# A Minibinder Against Bacterial Methionine Aminopeptidase

The target was bacterial methionine aminopeptidase.

Target sequence: MIRLRSRREIDIIRRGGRIVAEAIQLVENLKLVGMTTAELDAQVEEFILKKGGKPAFKGYRGFPNCCCISLNEQLVHGIPSGRVILDGDIVSVDVGVELDNYFSDAATTVPAGSVGKEAKKLLRVTRESLRKVIDILKPGVKLSEIGRTIQGYVESNGFSVVRQFVGHGIGRKLWEEPQVPNFWDDGESTPADRRLAGGTVVAIEPMVNVGGYRVKTLSDKWTVVTCDGKLCAHVEHTLAITDSGADVLTVLE

Starting binder: DEEDFEKFKNFVRRAYKKAWEFYENGEDEEEFRELFEKALEEYLKVKKNGTPKQAEKAYDALNRLLYFVAFVFGDPFDDVDDFLKQ

The two are predicted to dock like this:
């Protein structure tokens, strides 16, 4: 069942979403080159705790840390470690916050130092794909419209959209109905093409590969990498669908 | 082979529905696992007898379902190929 949220519930999610947005801003303002991913994770965790939030990913299904931090060919669910962030890396950071029994979730991918043309294009295209979806969200929007918007833009730029992982409903649980694919294949391999009513809260999270769309999970059972070893990027917002369009809950304002 | 692909899609959709019901309400895990096994059986038929495009779509759909199973039940599956080796 897709849960519809009241304005009061959305305002609670927004408060946690502001903490998420501030944590992402912290990441975007840090000098990442030379830090380990464990050091970055610790700084984000400390920030969330000081703001009165609870790191939503820590302990979730056994995940050991506050953030997922994924470098270069690592798409999602990278485990913070002694790995040093190097000049030329692209760094994806996914942050979840629980506040007052509600969840908010967002992610950014940022360059560390100087990155090449392909990485710059990948980051721009990935961010733009999410902005384009935000622009079309309204009551009655179909999952197919969301997936086609992301896929169409990404593929027109010569990249691919990951099919194995999808966006999701979010509210009182980190994962709720519906699944929100970043692609659409006319329902041949996806769930039913549901319409999203006003009051629906979803995490929409484009996952974009430079090469082919296929990914695989490493032996640590968490870290997901591109099968071809080429670069990938991940961005995400938690969004409410309202009569006036998308309400982005994981923003500073 | 067209019939096999339609059966595959039907079992996948029903498996998702039961997996969500288990995740939300703690309902019968066994029915989900039965539907997943039927989807796998139809996948193998699609792989053997379907078009390359149908086989590709069936692989991707089953792989996505495996990830959801790992999430819902805490059972680690790497992908369809690794699952089939068991």
């Amino acid at each position: 069942m897709i849960r519809l949220r009241s304005r009061r519930e959305i305002d609670i999610i927004r408060r946690g979403g502001r903490i998420v947005a501030e944590a992402i801003q912290l990441v975007e303002n840090l000098k990442l080159v030379g830090m380990t991913t464990a050091e970055l994770d610790a700084q984000v965790e400390e920030f969330i705790l000081k703001k009165g939030g609870k790191p939503a990913f820590k302990g979730y299904r056994g995940f050991p840390n506050c953030c997922c931090i994924s470098l270069n060919e690592q798409l999602v669910h990278g485990i913070p470690s002694g790995r040093v962030i190097l000049d030329g890396d692209i760094v994806s950071v996914d942050v979840g916050v629980e506040l007052d029994n509600y969840f908010s979730d967002a992610a950014t991918t940022v360059p560390a130092g100087s990155v090449g043309k392909e990485a710059k294009k990948l980051l721009r295209v990935t961010r733009e794909s999410l902005r384009k979806v935000i622009d079309i969200l309204k009551p009655g929007v179909k999952l197919s419209e969301i997936g086609r918007t992301i896929q169409g833009y990404v593929e027109s730029n010569g990249f691919s959209v990951v099919r194995q992982f999808v966006g999701h409903g979010i509210g009182r649980k980190l994962w709720e109905e519906p699944q929100v694919p970043n692609f659409w294949d006319d329902g041949e391999s996806t769930p039913a093409d549901r319409r999203l009513a006003g009051g629906t809260v979803v995490a929409i999270e484009p996952m974009v590969n430079v090469g082919g769309y296929r990914v695989k999970t490493l032996s640590d059972k968490w870290t997901v990498v591109t099968c071809d070893g080429k670069l990938c990027a991940h961005v995400e917002h938690t969004l409410a669908i309202t009569d006036s369009g998308a309400d982005v809950l994981t923003v500073l304002e | 082979d067209e019939e096999d692909f339609e059966k595959f899609k039907n079992f996948v959709r029903r498996a998702y529905k039961k997996a969500w019901e288990f995740y939300e309400n703690g309902e019968d895990e066994e029915e989900f696992r039965e539907l997943f096994e039927k989807a796998l059986e139809e996948y193998l038929k699609v792989k053997k007898n379907g078009t390359p495009k149908q086989a590709e779509k069936a692989y991707d759909a089953l792989n996505r379902l495996l990830y959801f199973v790992a999430f819902v039940f805490g059972d680690p599956f790497d992908d369809v190929d690794d699952f089939l080796k068991q």

All structures and effects described here were computed, and none was measured in an experiment.

## Helix 3 and the target surface around R163

The first mutant combined N63->G and F77->L, and it was superior to the starting binder by the score. Binder N63 had hydrogen-bonded to target Q164, which glycine only grazed, while loop position 77 made no lasting contact with either side chain. Elsewhere, binder Y16 gained a hydrogen bond to target Q179, and binder K57 moved its salt bridge from target E188 to D185. The swapped residues' own contacts did not explain the gain. This mutant became the template, the design on which further swaps were made.

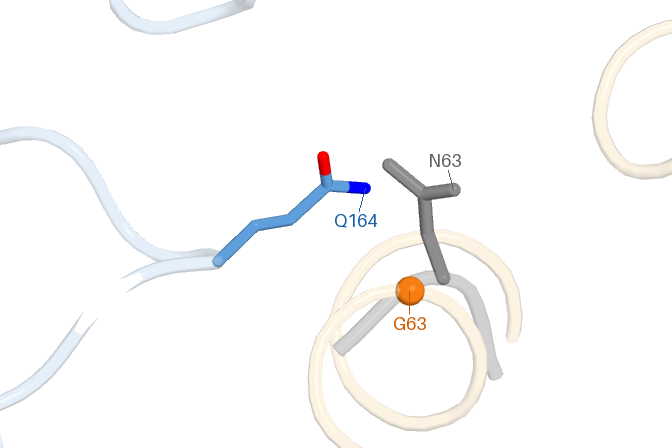
N63->G beside target Q164, with the old side chain in gray, the new one in orange and target residues in blue. The close-ups each come from a single predicted structure, whose polar contacts are dashed; the discussion ignores those that don't recur across predictions.

E24->L with D60->E was predicted to weaken binding, and the template was kept. Leucine at binder position 24 gave up a salt bridge with target R3 for contact with K173. The longer acid at position 60 paired with target R163 and hydrogen-bonded to S189, but also came near the acidic D185. Either the lost ion pair or the new repulsion could have outweighed the added bonds.

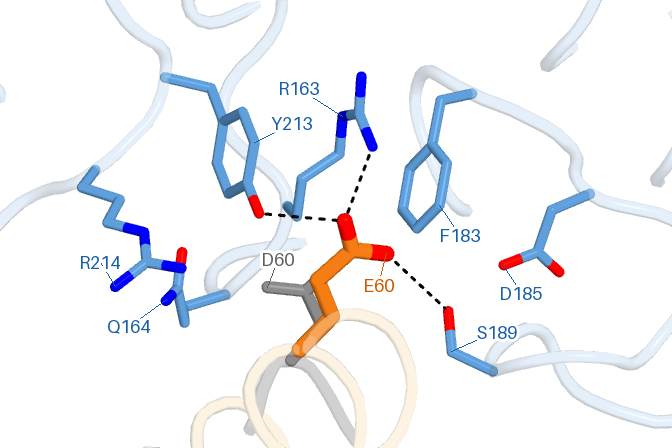
D60->E among target R163, D185, S189 and Y213.

A mutant carrying A15->L, D60->N and D78->I came out level in the prediction and was not adopted. Binder position 15 stayed clear of the target, and isoleucine at 78 removed a salt bridge with target K221. N60 still lay against target R163 and hydrogen-bonded to Y213, suggesting that a neutral amide could stand in for the acid.

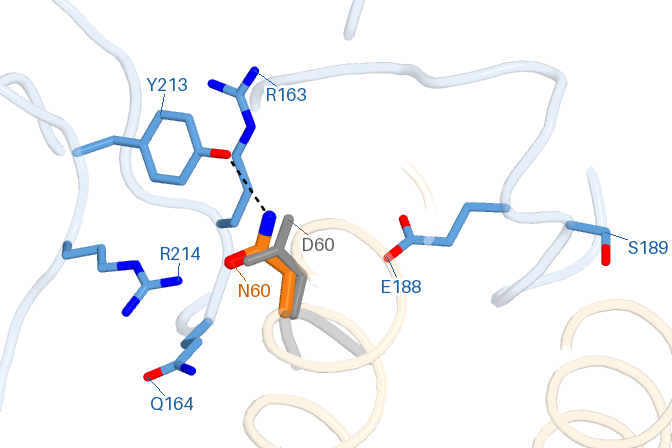
D60->N near target R163 and Y213.

Y59->G, R64->E and G74->D together fell far behind the template in the prediction. No reliable binding pose emerged. In the template, binder R64 had hydrogen-bonded to the backbone of target R163 and S189 and rested against Q164 and V166, while binder Y59 had leaned on target R214. Arginine donates hydrogen bonds to backbone carbonyls and glutamate cannot, which offered one explanation. The glycine at 59 may also have loosened the helix, and the aspartate at 74 removed a flexible loop residue.

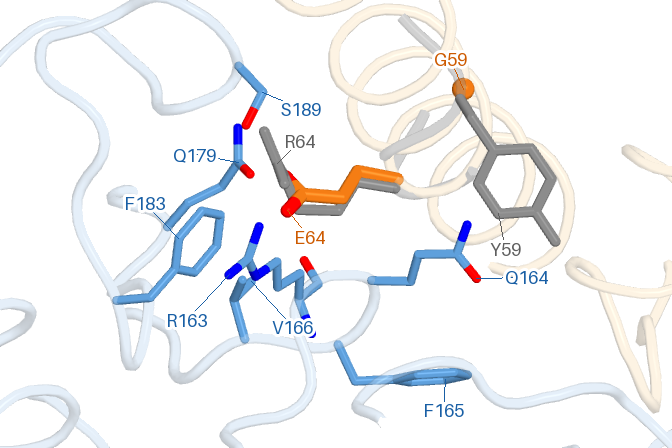
R64->E and Y59->G near target R163, Q164, V166 and S189, with the mutant laid onto the template's pose.

## The target's acidic loop and the region around T217

The swaps E24->M, K57->Q and F68->H were predicted to weaken binding greatly and were discarded. Binder K57 had lain along target D185, E188 and S189 and formed a salt bridge with D185, whereas glutamine retained only the E188 contact. Methionine at 24 lost the pairing with target R3, and histidine at 68 set a more polar ring against target W175. Each could have contributed to the decline.

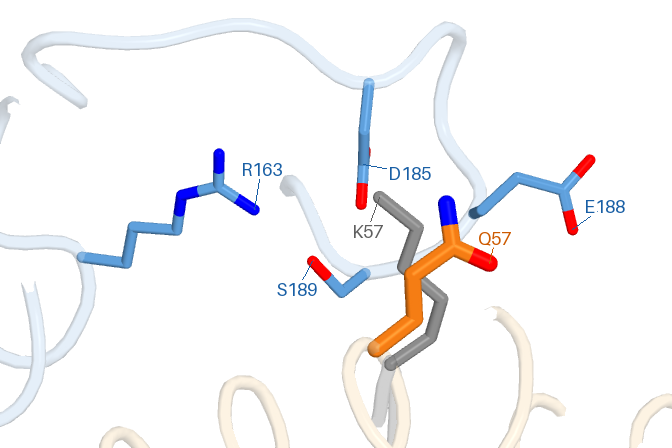
K57->Q beside target D185, E188 and S189.

By the score, R13->Q with D81->S was inferior to the template. Binder R13 had hydrogen-bonded to the backbone of target G187, and binder D81 had touched target K216 while bonding to the backbone of T217. Neither shorter replacement kept a persistent contact, so the mutant probably suffered from losing its hold at these separate sites.

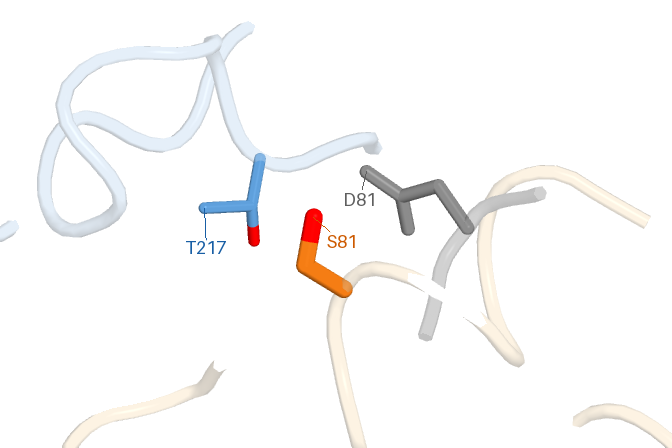
D81->S near target T217, with the old binder laid onto the new pose.

The mutant with K57->Y, Y67->Q and F68->I came out far behind in the prediction. Tyrosine at binder position 57 touched target D185 but had no charge to pair with it. Binder Y67 had covered target Q164 and F165 and hydrogen-bonded to T217. Glutamine reached F165 and W175 but lacked that bond, and binder D81 also let go of target K216 and T217. I68 kept the contact with target W175, making positions 57 and 67 the likelier sources of the loss.

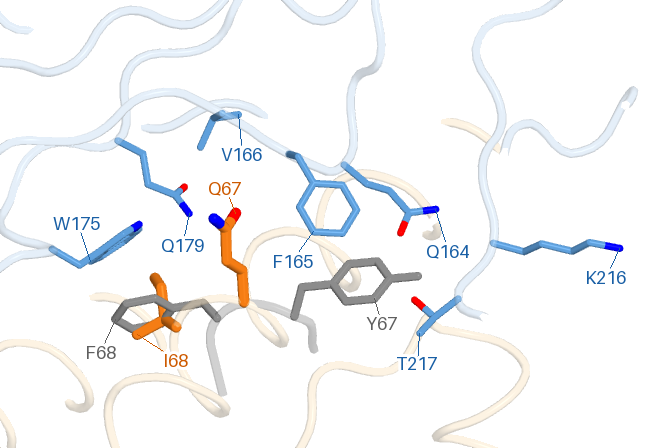
Y67->Q and F68->I among target Q164, F165, W175 and T217.

Introducing K57->R, D60->R and Y67->R produced a mutant that was much inferior by the score. It had no shortage of polar contacts: binder R57 paired with target E188, R60 with target D185, and R67 hydrogen-bonded to target Q164 and T217. However, R60 also brought a positive charge close to target R163, and binder R64 lost its bond to that residue's backbone. The new ion pairs apparently could not offset this disturbance or the removal of the ring at 67.

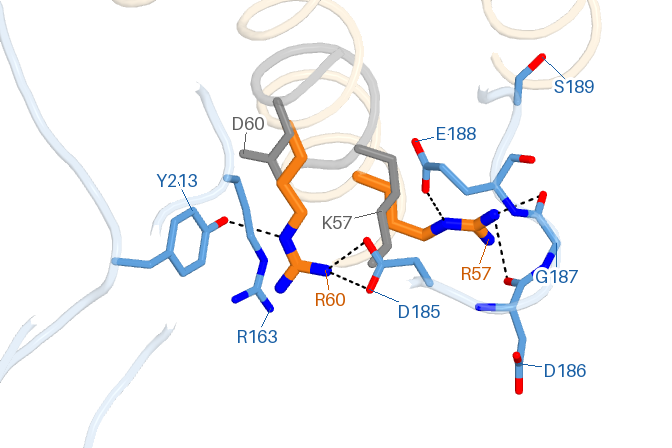
D60->R and K57->R near target R163, D185, D186 and E188.

A61->P, D78->P and L84->I were together predicted to weaken binding, so the template again stood. Binder P61 still touched target S189, but proline lacks the amide hydrogen that a helix needs and may have distorted helix 3. Nearby, binder K57 lost its salt bridge with target D185. P78 exchanged the salt bridge with target K221 for a backbone hydrogen bond to T217, and position 84 lost a faint contact with target Q164.

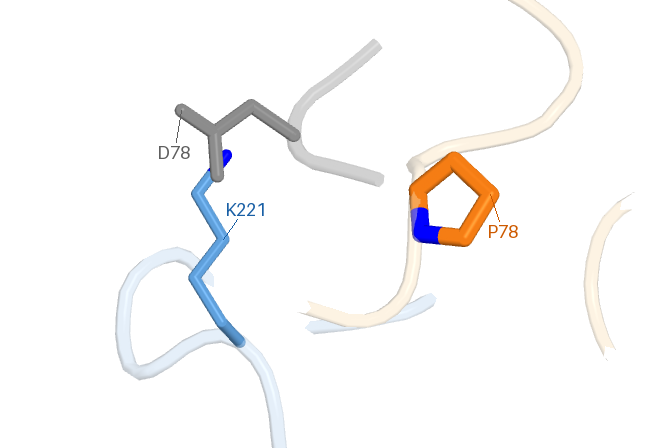
D78->P near target K221.

The all-hydrophobic set F5->M, V72->I and L84->M proved far inferior by the score. Binder position 5 still only brushed target E188, position 72 kept its backbone bond to target R61, and position 84 drew away from Q164. Binder K57 again lost its hold on target D185 and S189, but these modest changes did not readily account for so large a drop.

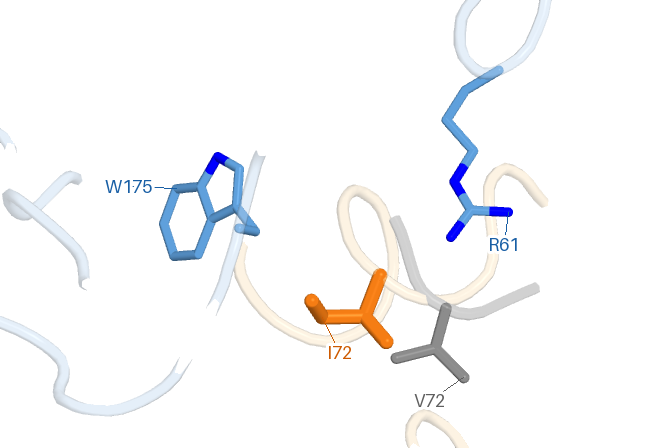
V72->I beside target R61 and W175.

## The aromatic patch around target W175

Combining R64->E, F71->E and V72->A was predicted to weaken binding severely. The complex could not be modelled with confidence. Binder F71 had rested against target H77 and W175, a setting likely to be unfavorable for a carboxylate. This was also the second mutant with glutamate at 64 to lose its pose, which implicated the arginine, although it was never swapped alone.

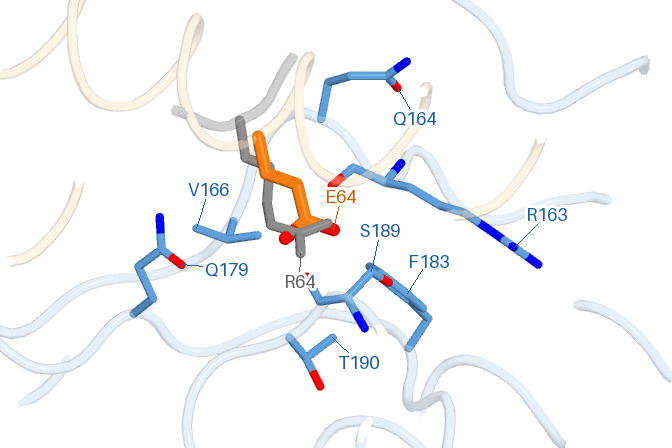
R64->E among target R163, Q164, V166 and S189.

E24->I, F71->I and G74->L left the mutant far behind in the prediction. Binder I71 touched target Y60 and W175 but no longer H77, L74 lay against target R61, and I24 lost the salt bridge with target R3. Binder R13, K57 and Y67 also shed contacts. The branched side chain at 71 or the loss of glycine at 74 may have shifted the binder, so that added hydrophobic contact brought no net benefit.

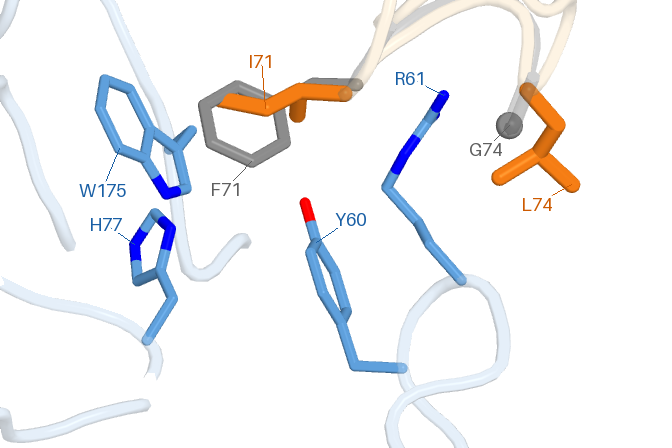
F71->I and G74->L near target Y60, R61, H77 and W175.

With W20->L, F68->I and F71->Y, predicted binding was essentially unchanged, and the template was retained. Binder W20 had spanned target W175, E176 and E177, of which leucine reached only E177. I68 touched target W175 and Q179, while Y71 lay against H77 and W222. The patch thus seemed to accept more than one arrangement of hydrophobic residues. Binder E24 lost both its salt bridge with target R3 and its closeness to the acidic E177, so that bridge did not appear indispensable.

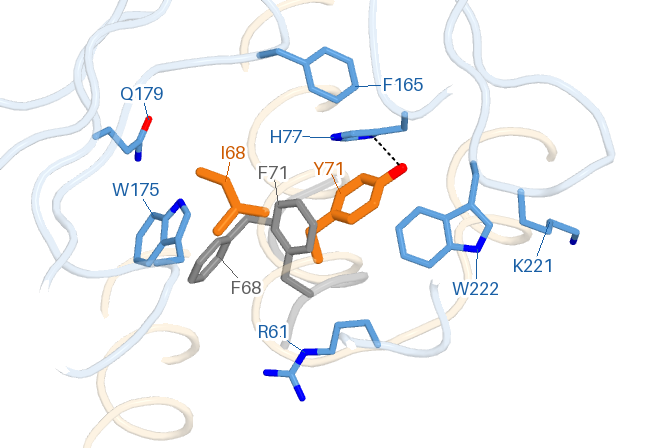
F71->Y and F68->I among target H77, W175, Q179 and W222.

## Helix 1 and the length of helix 3

R13->Y, Y16->K and D60->N came out ahead in the prediction, and this mutant became the template. Binder Y13 traded the hydrogen bond to target G187 for contact with P191 and A192, small nonpolar residues well suited to an aromatic ring. K16 preserved the hydrogen bond to target Q179 and added a salt bridge with E188, while binder K57 lost its pairing with target D185. N60 kept its contacts with target R163 and Y213. Because D60->N had earlier appeared in a level mutant, the helix 1 swaps were the likelier cause, though neither was isolated.

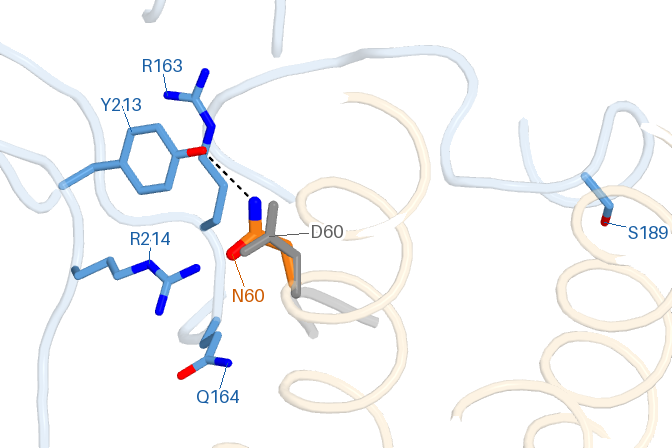
D60->N beside target R163, Q164 and Y213.

N25->S, F71->M and K85->A were predicted to strengthen binding further, and all three were carried into a new template. Binder positions 25 and 85 had no regular contact with the target before or after. In the preceding template F71 had rested only on target W175, whereas M71 reached both Y60 and W175 and formed a backbone hydrogen bond with Y60. A flexible, unbranched side chain plausibly fitted better between these rings, although indirect effects of the other swaps could not be excluded. The gain came despite the loss of binder D78's salt bridge with target K221.

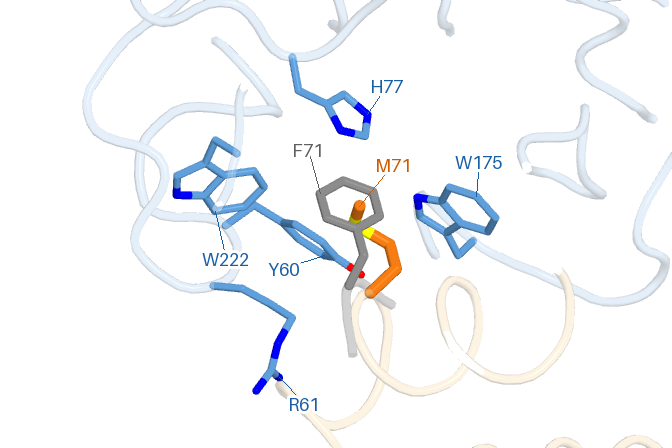
F71->M near target Y60, R61 and W175.

The mutant bearing E24->A, Y67->Q and F68->I was far inferior to this template by the score and was set aside. Alanine at binder position 24 lost the salt bridge with target R3 and a hydrogen bond to the backbone of M1. Q67 only skimmed target Q164 and F165, on which the tyrosine had rested firmly. I68 gained contact with target W175 and had already been tolerated in a level mutant, so suspicion fell on positions 24 and 67.

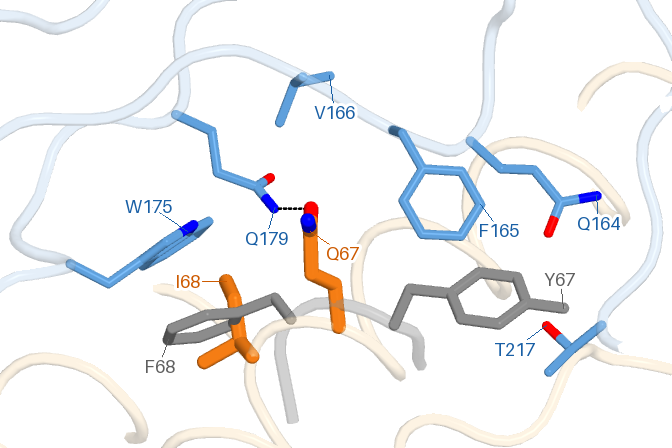
Y67->Q and F68->I near target Q164, F165, W175 and Q179.

## The interface as a whole

The best design carried R13->Y, Y16->K, N25->S, D60->N, N63->G, F71->M, F77->L and K85->A. It came out far ahead of the starting binder in the prediction, with a confidently modelled interface.

Final binder: DEEDFEKFKNFVYRAKKKAWEFYESGEDEEEFRELFEKALEEYLKVKKNGTPKQAEKAYNALGRLLYFVAMVFGDPLDDVDDFLAQ

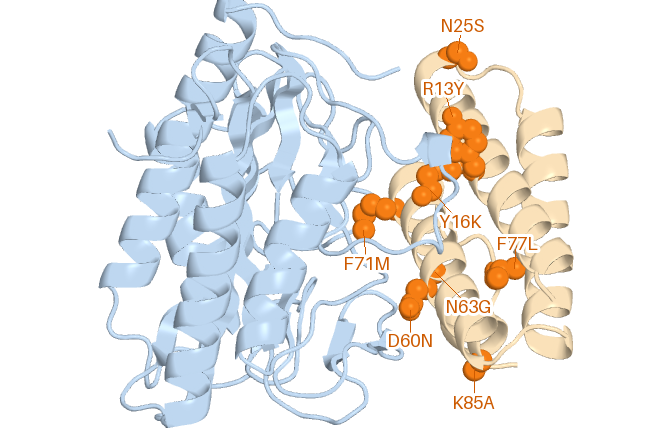
The final complex, with the target in pale blue, the binder in pale orange and side chains that differ from the start as orange spheres.

Since every mutant combined several swaps, the preferences at single positions remained inferences. On binder helix 3, the predictions favored arginine at 64 to engage the backbone of target R163, and tyrosine at 67 to cover target Q164 and F165. They also favored lysine at 57 facing the target's acidic D185–E188 loop, asparagine or aspartate at 60 bonding to target Y213, and methionine at 71 against target Y60 and W175.

On binder helix 1, they favored an aromatic ring at 13 over target P191 and A192, lysine at 16 reaching target Q179 and E188, and glutamate at 24 near the target's N-terminus. Aspartate at binder position 81 supplied a further hold at target T217. Positions 20 and 68 appeared to tolerate smaller hydrophobic residues, and neither the amide at 63 nor the salt bridge from 78 seemed necessary.

The predictions argued against acids at binder positions 64 and 71, longer charged side chains at 60, proline within helix 3, and the replacement of E24, K57, Y67 or G74.